# Side-chain replacements in a nanobody modelled against GrpB

The surface covered by the nanobody lay on the glutamate-rich protein GrpB from Bacillaceae. It was mostly helical, with adjoining loop residues, and mixed aromatic and aliphatic side chains with charged ones. All structures and binding effects described here were computed, and none was measured.

Target sequence, possibly a single domain of the protein: MHIYIYNSDEWRNNILFRDFLISHEWARKEYRELKERLAITYAFDRVSYTKAKAPFIRKILELARIQ

Starting nanobody: QVQLVESGGGPVEAGGSLRLSCAASGRISSNYLFAWFRQAPGKEREFLSVLFWSVGIVSIADSVKGRFTMSRDPAKITVYLQMNGLKPEDTAVYYCAAKELKKKVKVDSDPNYVDWGQGTQVTVSS

Predicted complex (target, then binder):
């Protein structure tokens, strides 16, 4: 049996991010536009694409926590 | 209960640039957001941009994206609107507005903003 120890902060952050985007149309718009730009820049590099999204996600999470 | 004072408006030639300032005073917490609106004669007030004070995220309206940018100076508790490539249709009174961030907020709706400056006139001549 493999015991999967889930990082509870990661789970909370994923939910918090999704909930923030559900509730904030401006944030959905900004995230979509970011992803479109990054898809052009990193068309063949999924790792860099994922890393380049992180600063936006961190800022959204910071906003979500001060609410 | 934040007081907002806009400055930097005035006449400018088409193609020119202006930087508007909005100095904030009073009780400002990290959970504030600041917005720029404008109102041309005979038109409804138009949302231009918003800045989230705590994290510095900015969102710009599509109508001015690429020409206008928004920024802040935390030391002066001031937000700026940099306007480039100005056109006669940019002629309007420009307003700074502020509110506290709530759990759910519509950033582009002027009834939701509590504190407003008195506005600064921008006149773009051809």
């Amino acid at each position: 049996m493999h015991i999967y120890i889930y990082n509870s902060d990661e789970w909370r952050n994923n939910i918090l991010f999704r909930d923030f985007l559900i509730s904030h149309e401006w944030a959905r718009k900004e995230y979509r536009e970011l992803k479109e730009r990054l898809a052009i820049t990193y068309a063949f590099d999924r790792v860099s694409y994922t890393k380049a999204k992180a600063p936006f996600i961190r800022k959204i999470l910071e906003l979500a926590r001060i609410q | 209960q934040v007081q907002l004072v806009e400055s930097g408006g005035g006449p400018v030639e088409a193609g020119g640039s202006l930087r508007l300032s909005c100095a904030a005073s009073g009780r400002i917490s990290s959970n504030y957001l600041f917005a720029w609106f404008r109102q041309a004669p005979g038109k409804e007030r138009e949302f231009l941009s918003v800045l989230f004070w705590s994290v510095g995220i900015v969102s710009i309206a599509d109508s001015v994206k690429g020409r206008f940018t928004m920024s802040r100076d935390p030391a002066k508790i001031t937000v700026y609107l940099q306007m480039n490539g100005l056109k006669p249709e940019d002629t309007a009174v420009y307003y700074c507005a502020a509110k506290e961030l709530k759990k759910k907020v519509k950033v582009d709706s002027d009834p939701n903003y509590v504190d407003w400056g008195q506005g600064t006139q921008v006149t773009v001549s051809s």

Residues were numbered sequentially along each chain, without an antibody numbering scheme. Replacements always refer to the binder, whose three variable loops are CDR1, CDR2 and CDR3. Each candidate was made from, and compared with, the incumbent, the best design up to that point.

## Candidate 1

K to R at position 102 and K to I at position 104, both in CDR3, gave a design expected to be a weaker binder than the start. Neither design could be placed reliably on the target, so no contacts explained the difference. The starting design remained the incumbent.

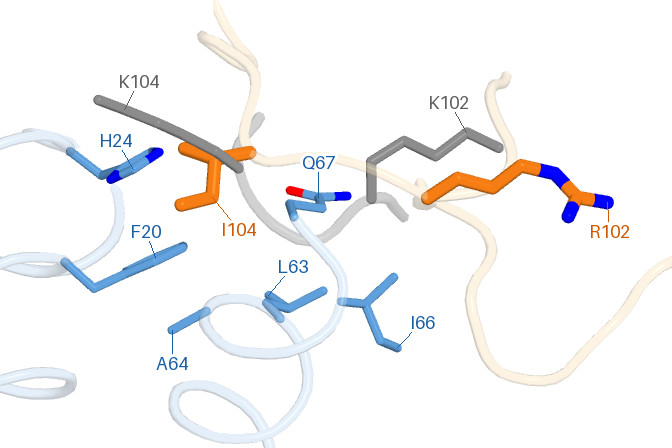
K to I at position 104 and K to R at position 102 near target F20, H24, L63 and Q67, with the old binder laid onto the new pose (old side chains gray, new ones orange, target residues blue). Dashes in these pictures mark polar contacts in a single prediction; the discussion ignores those that don't recur across predictions.

## Candidate 2

With S to N at position 54 in CDR2 and K to T at position 103 in CDR3, the nanobody was predicted to bind more weakly. Its position on the target stayed uncertain, leaving no structural explanation, and both replacements were dropped.

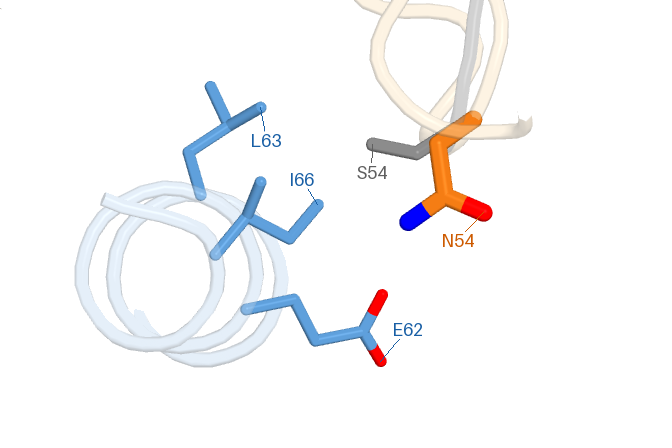
S to N at position 54, with target E62, L63 and I66.

## Candidate 3

S to R at position 30 in CDR1, together with I to L at position 57 in CDR2, was expected to make a stronger binder. A well-defined complex now appeared. Binder R30 formed a salt bridge with target E62, and binder L57 nestled against target W26, F56 and K59.

Arginine offers a reach and a charge that serine lacks, while leucine branches farther from the backbone than isoleucine and may have suited the aromatic patch better. Their contributions could not be separated. This design became the incumbent.

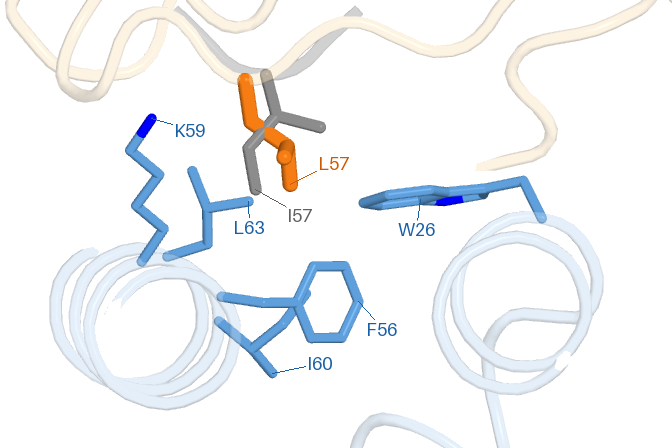
I to L at position 57, with target W26, F56, K59, I60 and L63.

## Candidate 4

Two CDR3 replacements, K to R at position 103 and V to P at position 107, left the expected binding essentially unchanged. Binder K103 had rested against target Q67 and made backbone hydrogen bonds with target H24 and Q67, whereas arginine only grazed Q67. Proline, compact and nonpolar like valine, preserved the contact with target W26. The lost hydrogen bonds carried no evident net cost, and the incumbent was retained.

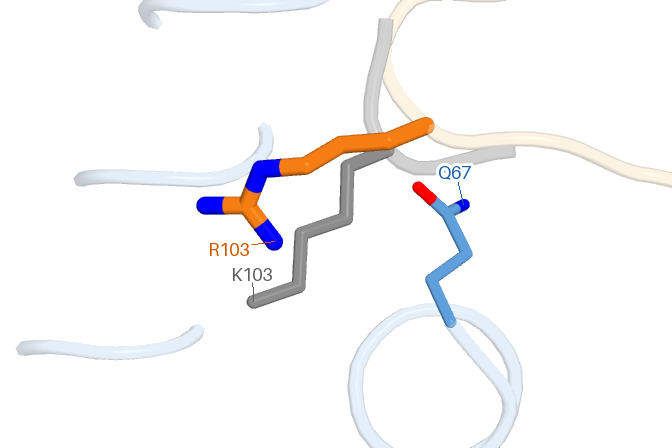
K to R at position 103, with target Q67.

## Candidate 5

The design carrying K to G at position 99 and D to A at position 110, both in CDR3, was expected to be a much stronger binder. Neither position touched the target consistently before or after, and binder K103 even lost its backbone hydrogen bond to target H24.

The contacts therefore did not explain the gain. Removing two charged side chains and adding a flexible glycine may have let the loop settle more favorably. Both replacements were carried forward.

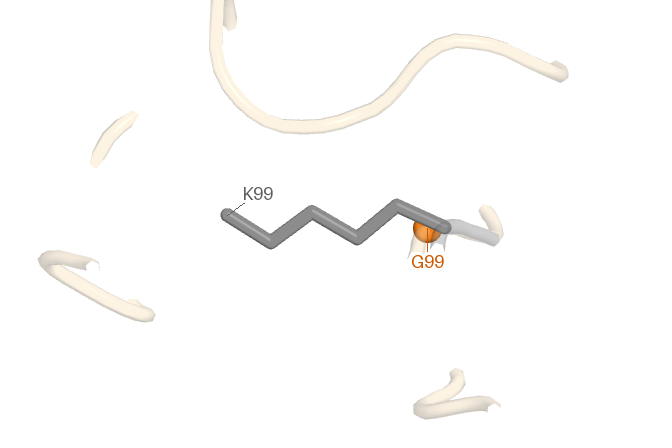
K to G at position 99, with no target residue close enough to be drawn.

## Candidate 6

A weaker binder was expected from L to F at position 101 and K to L at position 102, in CDR3. Binder L101 had lain against target F20, L63 and Q67. Phenylalanine kept F20 and Q67 but exchanged L63 for H24, suggesting that the flat ring sat differently from leucine.

At position 102, a backbone hydrogen bond to target H24 gave way to a marginal contact with Q67. A new salt bridge between binder framework residue K65 and target E30 evidently did not compensate, and the incumbent stood.

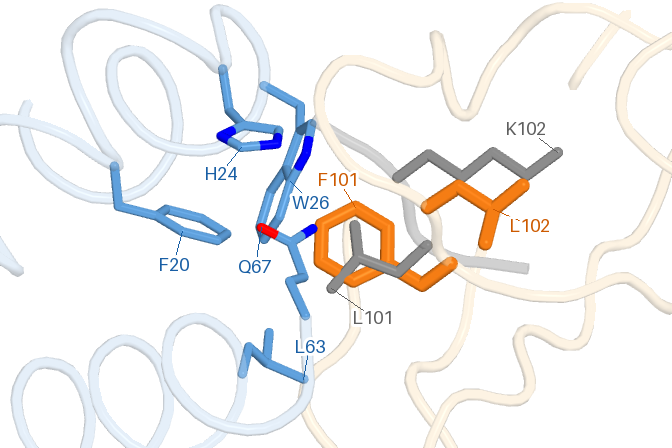
L to F at position 101 and K to L at position 102, with target F20, H24, W26, L63 and Q67.

## Candidate 7

L to I at position 101 and K to Y at position 106, both in CDR3, produced a design expected to be a far weaker binder. Isoleucine retained target Q67 but lost the hydrophobic partners F20 and L63, perhaps because its branch lies closer to the backbone. Tyrosine merely brushed target E25, where lysine had had no lasting partner. The lost packing was a plausible cause, though not an isolated one, and neither replacement was kept.

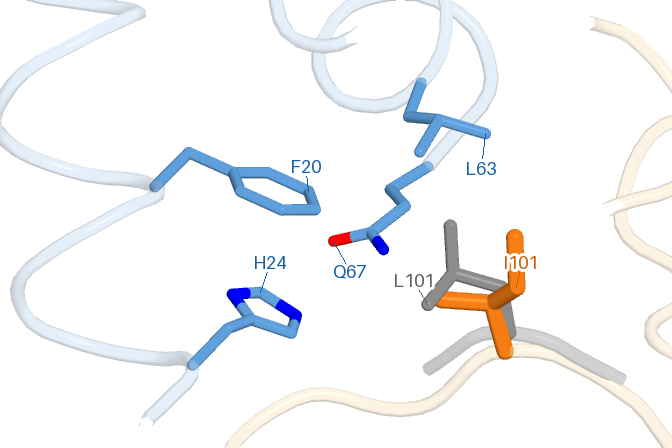
L to I at position 101, with target F20, H24, L63 and Q67.

## Candidate 8

After S to K at position 54 in CDR2 and K to S at position 104 in CDR3, the design was expected to bind about as well as the incumbent. Binder S54 had only skimmed target E62, L63 and I66. The longer lysine lay against E62 and I66 and formed a salt bridge with E62, but binder R30 lost its own bridge to that glutamate. One ion pair thus appeared to substitute for another.

Position 104 stayed in faint contact with target S23 and H24. The incumbent was unchanged.

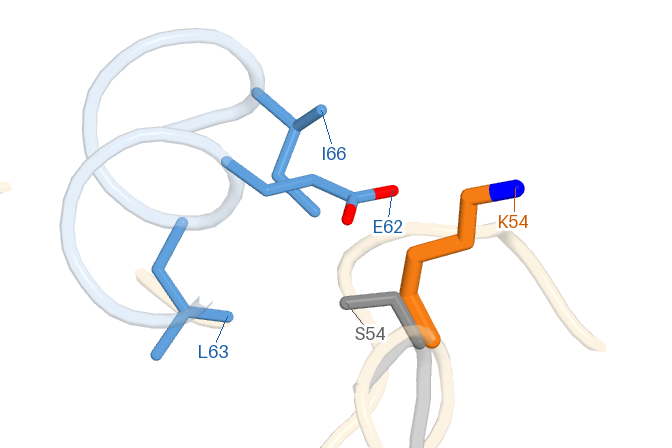
S to K at position 54, with target E62, L63 and I66.

## Candidate 9

V to D at position 55 in CDR2, with K to T at position 104 in CDR3, was expected to yield a much weaker binder. The complex could no longer be modelled reliably. Binder V55 had fitted against target K59, E62 and L63, so aspartate would have brought a negative charge beside a glutamate and a leucine. That seemed the likelier cause, since binder K104 had hardly engaged the target. The pair was discarded.

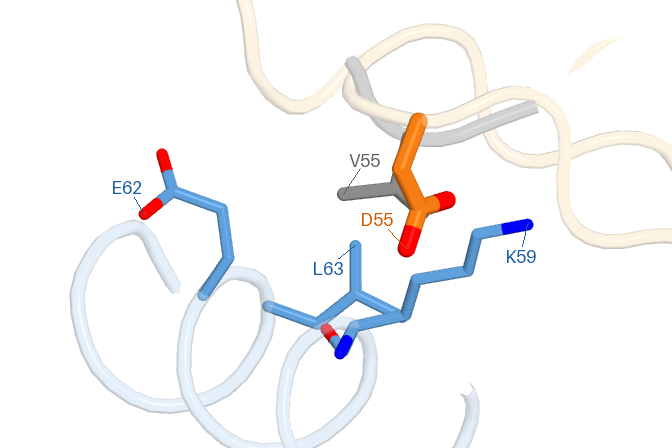
V to D at position 55, with target K59, E62 and L63 and the variant laid onto the earlier design's pose.

## Candidate 10

Predicted binding fell sharply with F to N at position 52 and S to D at position 59, both in CDR2. No dependable binding orientation remained. Binder F52 had covered target W26 and L63, a nonpolar surface poorly matched by a small amide. Binder S59 had touched and hydrogen-bonded to target E30, which aspartate would tend to repel. Either change could have been responsible, and neither was retained.

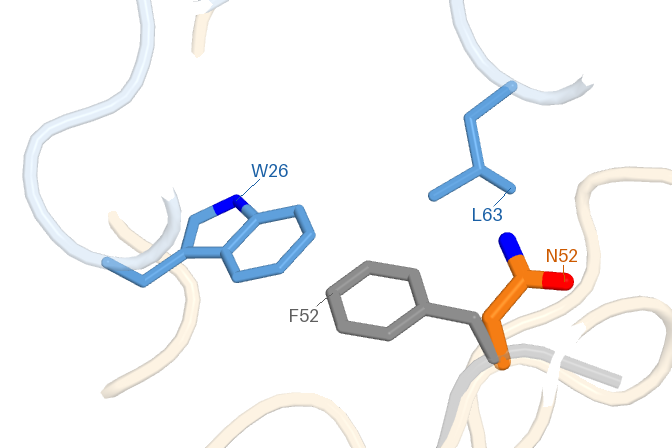
F to N at position 52, with target W26 and L63 and the variant laid onto the earlier design's pose.

## Candidate 11

A far weaker binder was expected when V to I at position 55 was combined with S to K at position 59, in CDR2. The model lost its defined placement. Isoleucine's extra carbon may have crowded target K59, E62 and L63, where valine had fitted. Lysine might have paired with target E30, but it was much longer than the serine bonded there, and target K29 lay nearby. The incumbent remained.

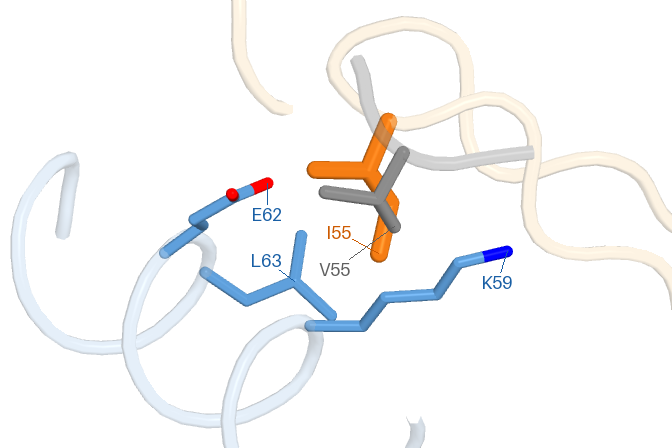
V to I at position 55, with target K59, E62 and L63.

## Candidate 12

N to L at position 31 in CDR1 and L to I at position 101 in CDR3 gave a design expected to be a much weaker binder. Leucine at position 31 made fuller contact with target I66 than asparagine had. Isoleucine at position 101, however, again kept only target Q67 and lost F20 and L63. The same loss in candidate 7, with a different accompanying replacement, pointed to the importance of leucine's shape there. The design was set aside.

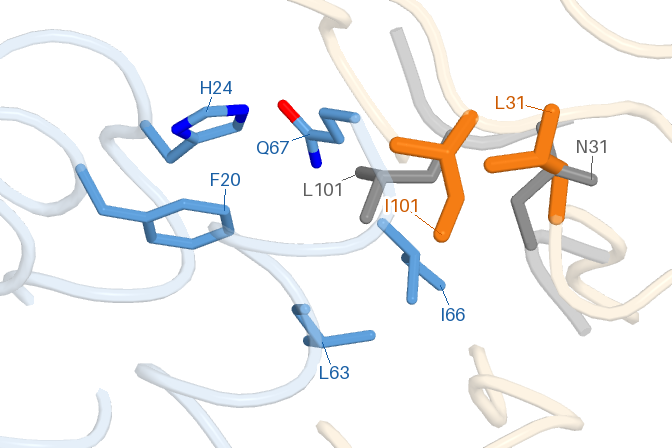
L to I at position 101 and N to L at position 31, with target F20, H24, L63, I66 and Q67.

## Candidate 13

With S to Q at position 54 and S to K at position 59, both in CDR2, the nanobody was expected to be a far weaker binder. No reliable complex emerged. Position 54 had accommodated a long side chain in candidate 8, whereas lysine at position 59 had now twice accompanied a large loss. Lysine was therefore the more likely culprit, despite the opposite charge of target E30. Neither replacement went forward.

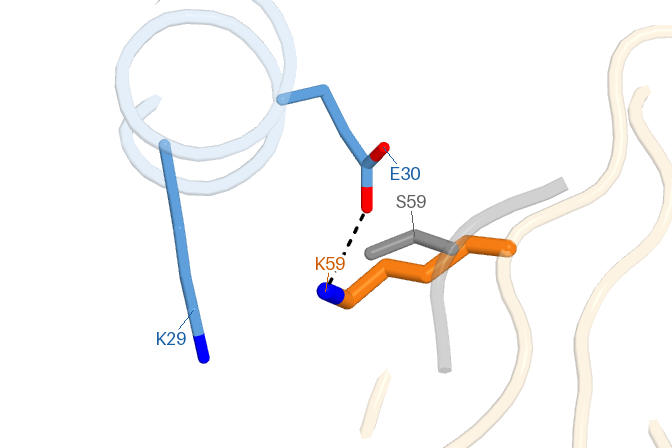
S to K at position 59, with target K29 and E30.

## Candidate 14

R to G at position 30 in CDR1 and K to R at position 103 in CDR3 were expected to make a weaker binder. Glycine gave up the salt bridge with target E62 and only grazed I66, while arginine at position 103 rested against target Q67 as lysine had. Because the latter replacement had appeared in candidate 4 without net harm, removal of the R30 side chain was the more plausible cause. The incumbent was kept.

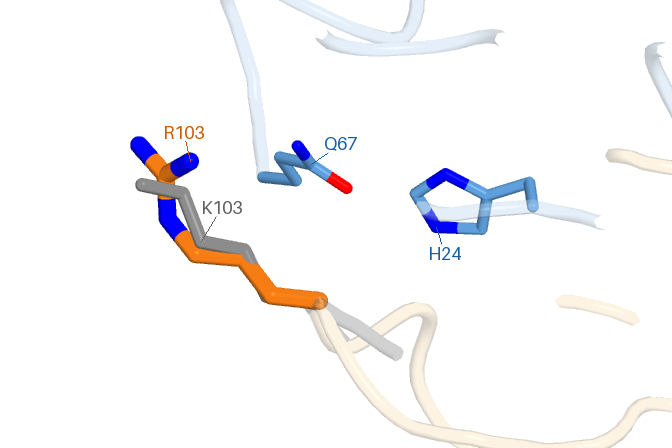
K to R at position 103, with target H24 and Q67.

## Candidate 15

The CDR1 pair R to Y at position 30 and N to W at position 31 was expected to give a much weaker binder. The nanobody's placement became uncertain. Tyrosine could not reproduce the ion pair with target E62, and two adjacent aromatic side chains may have been too bulky near target I66, which asparagine had only lightly touched. Both were dropped.

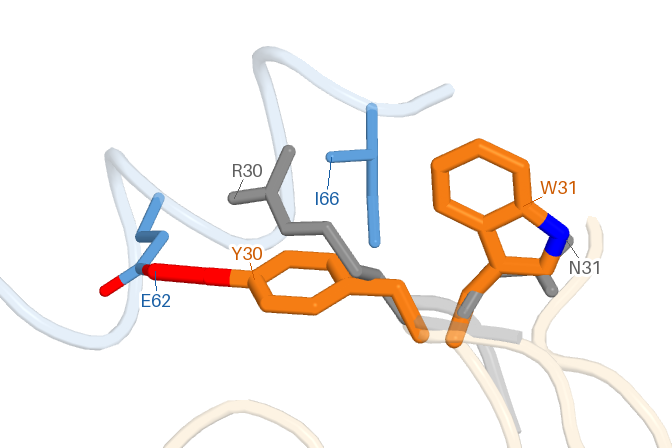
R to Y at position 30 and N to W at position 31, with target E62 and I66.

## Candidate 16

F to W at position 52 and L to V at position 57, in CDR2, greatly lowered the predicted affinity. The model no longer settled on a trustworthy complex. Binder F52 and L57 had both leaned on target W26, with F52 also reaching L63, and L57 reaching F56 and K59. Tryptophan may have overfilled one site while valine fell short in the other, suggesting that shape mattered as well as hydrophobicity. The incumbent stood.

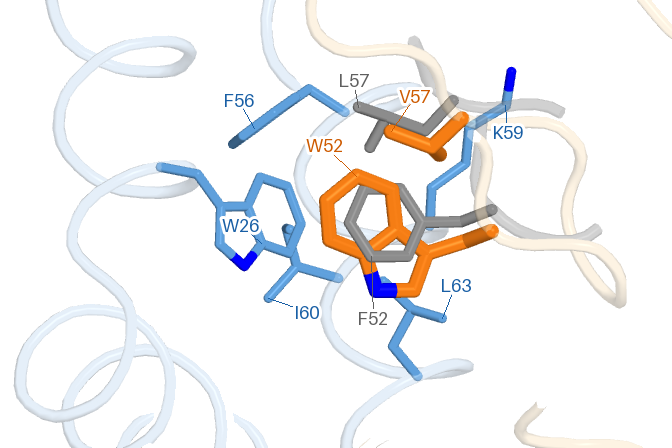
L to V at position 57 and F to W at position 52, with target W26, F56, K59, I60 and L63.

## Candidate 17

N to R at position 31 in CDR1 and S to V at position 59 in CDR2 produced a design expected to be a stronger binder. Where asparagine had scarcely reached target I66, arginine lay against it and hydrogen-bonded to its backbone. Valine gave up serine's hydrogen bond to target E30 but stayed in contact with that residue and added packing against W26.

A compact, uncharged side chain thus seemed to suit position 59, consistent with the losses that accompanied aspartate and lysine. Neither replacement could be credited alone, and both entered the new incumbent.

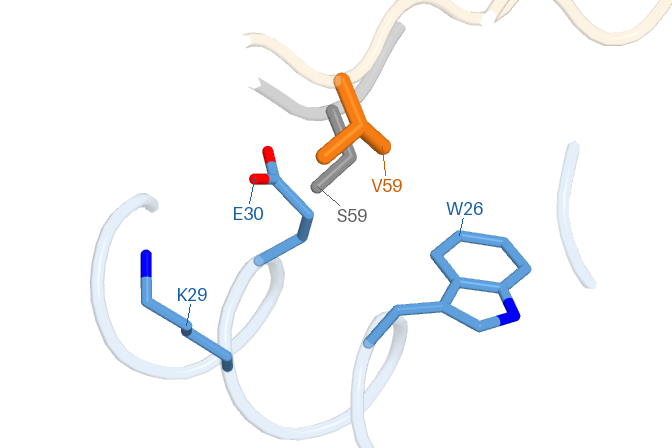
S to V at position 59, with target W26, K29 and E30.

## Candidate 18

K to S at position 106 and N to Q at position 112, both in CDR3, gave a design expected to be a far weaker binder. Neither position had a persistent target contact in either design, yet binder L101 lost its packing against target L63. An indirect shift of the loop was possible, although the contacts did not establish one. The replacements were not adopted.

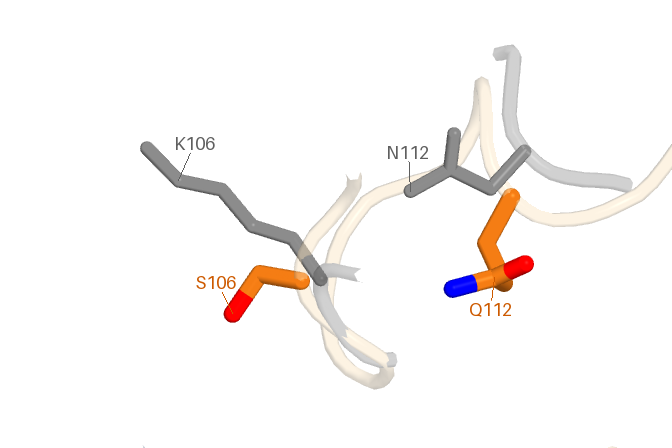
K to S at position 106 and N to Q at position 112, with no target residue close enough to be drawn.

## The resulting design and the target's preferences

Candidate 17 was the best design overall. It had a confidently modelled interface and was expected to be a much stronger binder than the start. It carried S to R at position 30, N to R at 31, I to L at 57, S to V at 59, K to G at 99 and D to A at 110.

Final nanobody: QVQLVESGGGPVEAGGSLRLSCAASGRISRRYLFAWFRQAPGKEREFLSVLFWSVGLVVIADSVKGRFTMSRDPAKITVYLQMNGLKPEDTAVYYCAAGELKKKVKVDSAPNYVDWGQGTQVTVSS

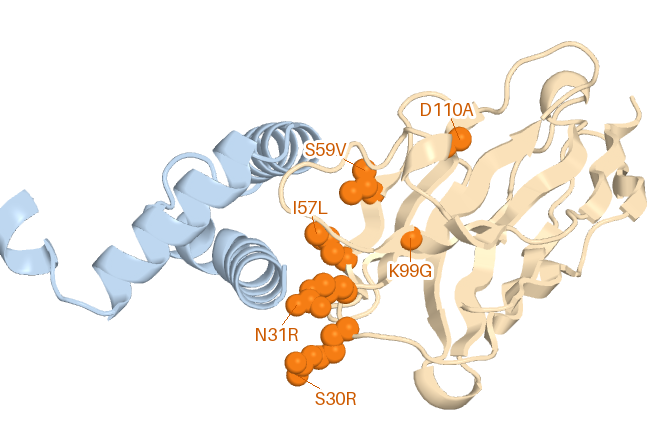
The final complex, with the target in pale blue, the binder in pale orange and the side chains that differ from the start as orange spheres.

The predictions favored closely fitted nonpolar side chains around target W26 and L63. Binder F52 met both, L57, V59 and V107 gathered on W26, and V55 and L101 lay against L63. The favored shapes were an aromatic ring at position 52, leucine at 57 and 101, and compact side chains at 55 and 59.

Around this core, arginine was favored at binder positions 30 and 31. Both finally rested on target I66, with R31 bonded to its backbone and R30 no longer showing the bridge to E62. Binder K103 touched target Q67 and made a backbone hydrogen bond with H24. Binder framework residues D62 and K65 paired with target K29 and E33, respectively, although each also lay near a like charge. Away from the target, the small pair G99 and A110 was favored.

With the caveat that replacements were always tested in pairs, the predictions argued against charge at binder positions 55 and 59, bulky aromatics at 30 and 31, and resizing the side chains at 52, 55 and 57. They also disfavored changes that drew position 101 away from target L63, including CDR3 replacements that made no contact themselves.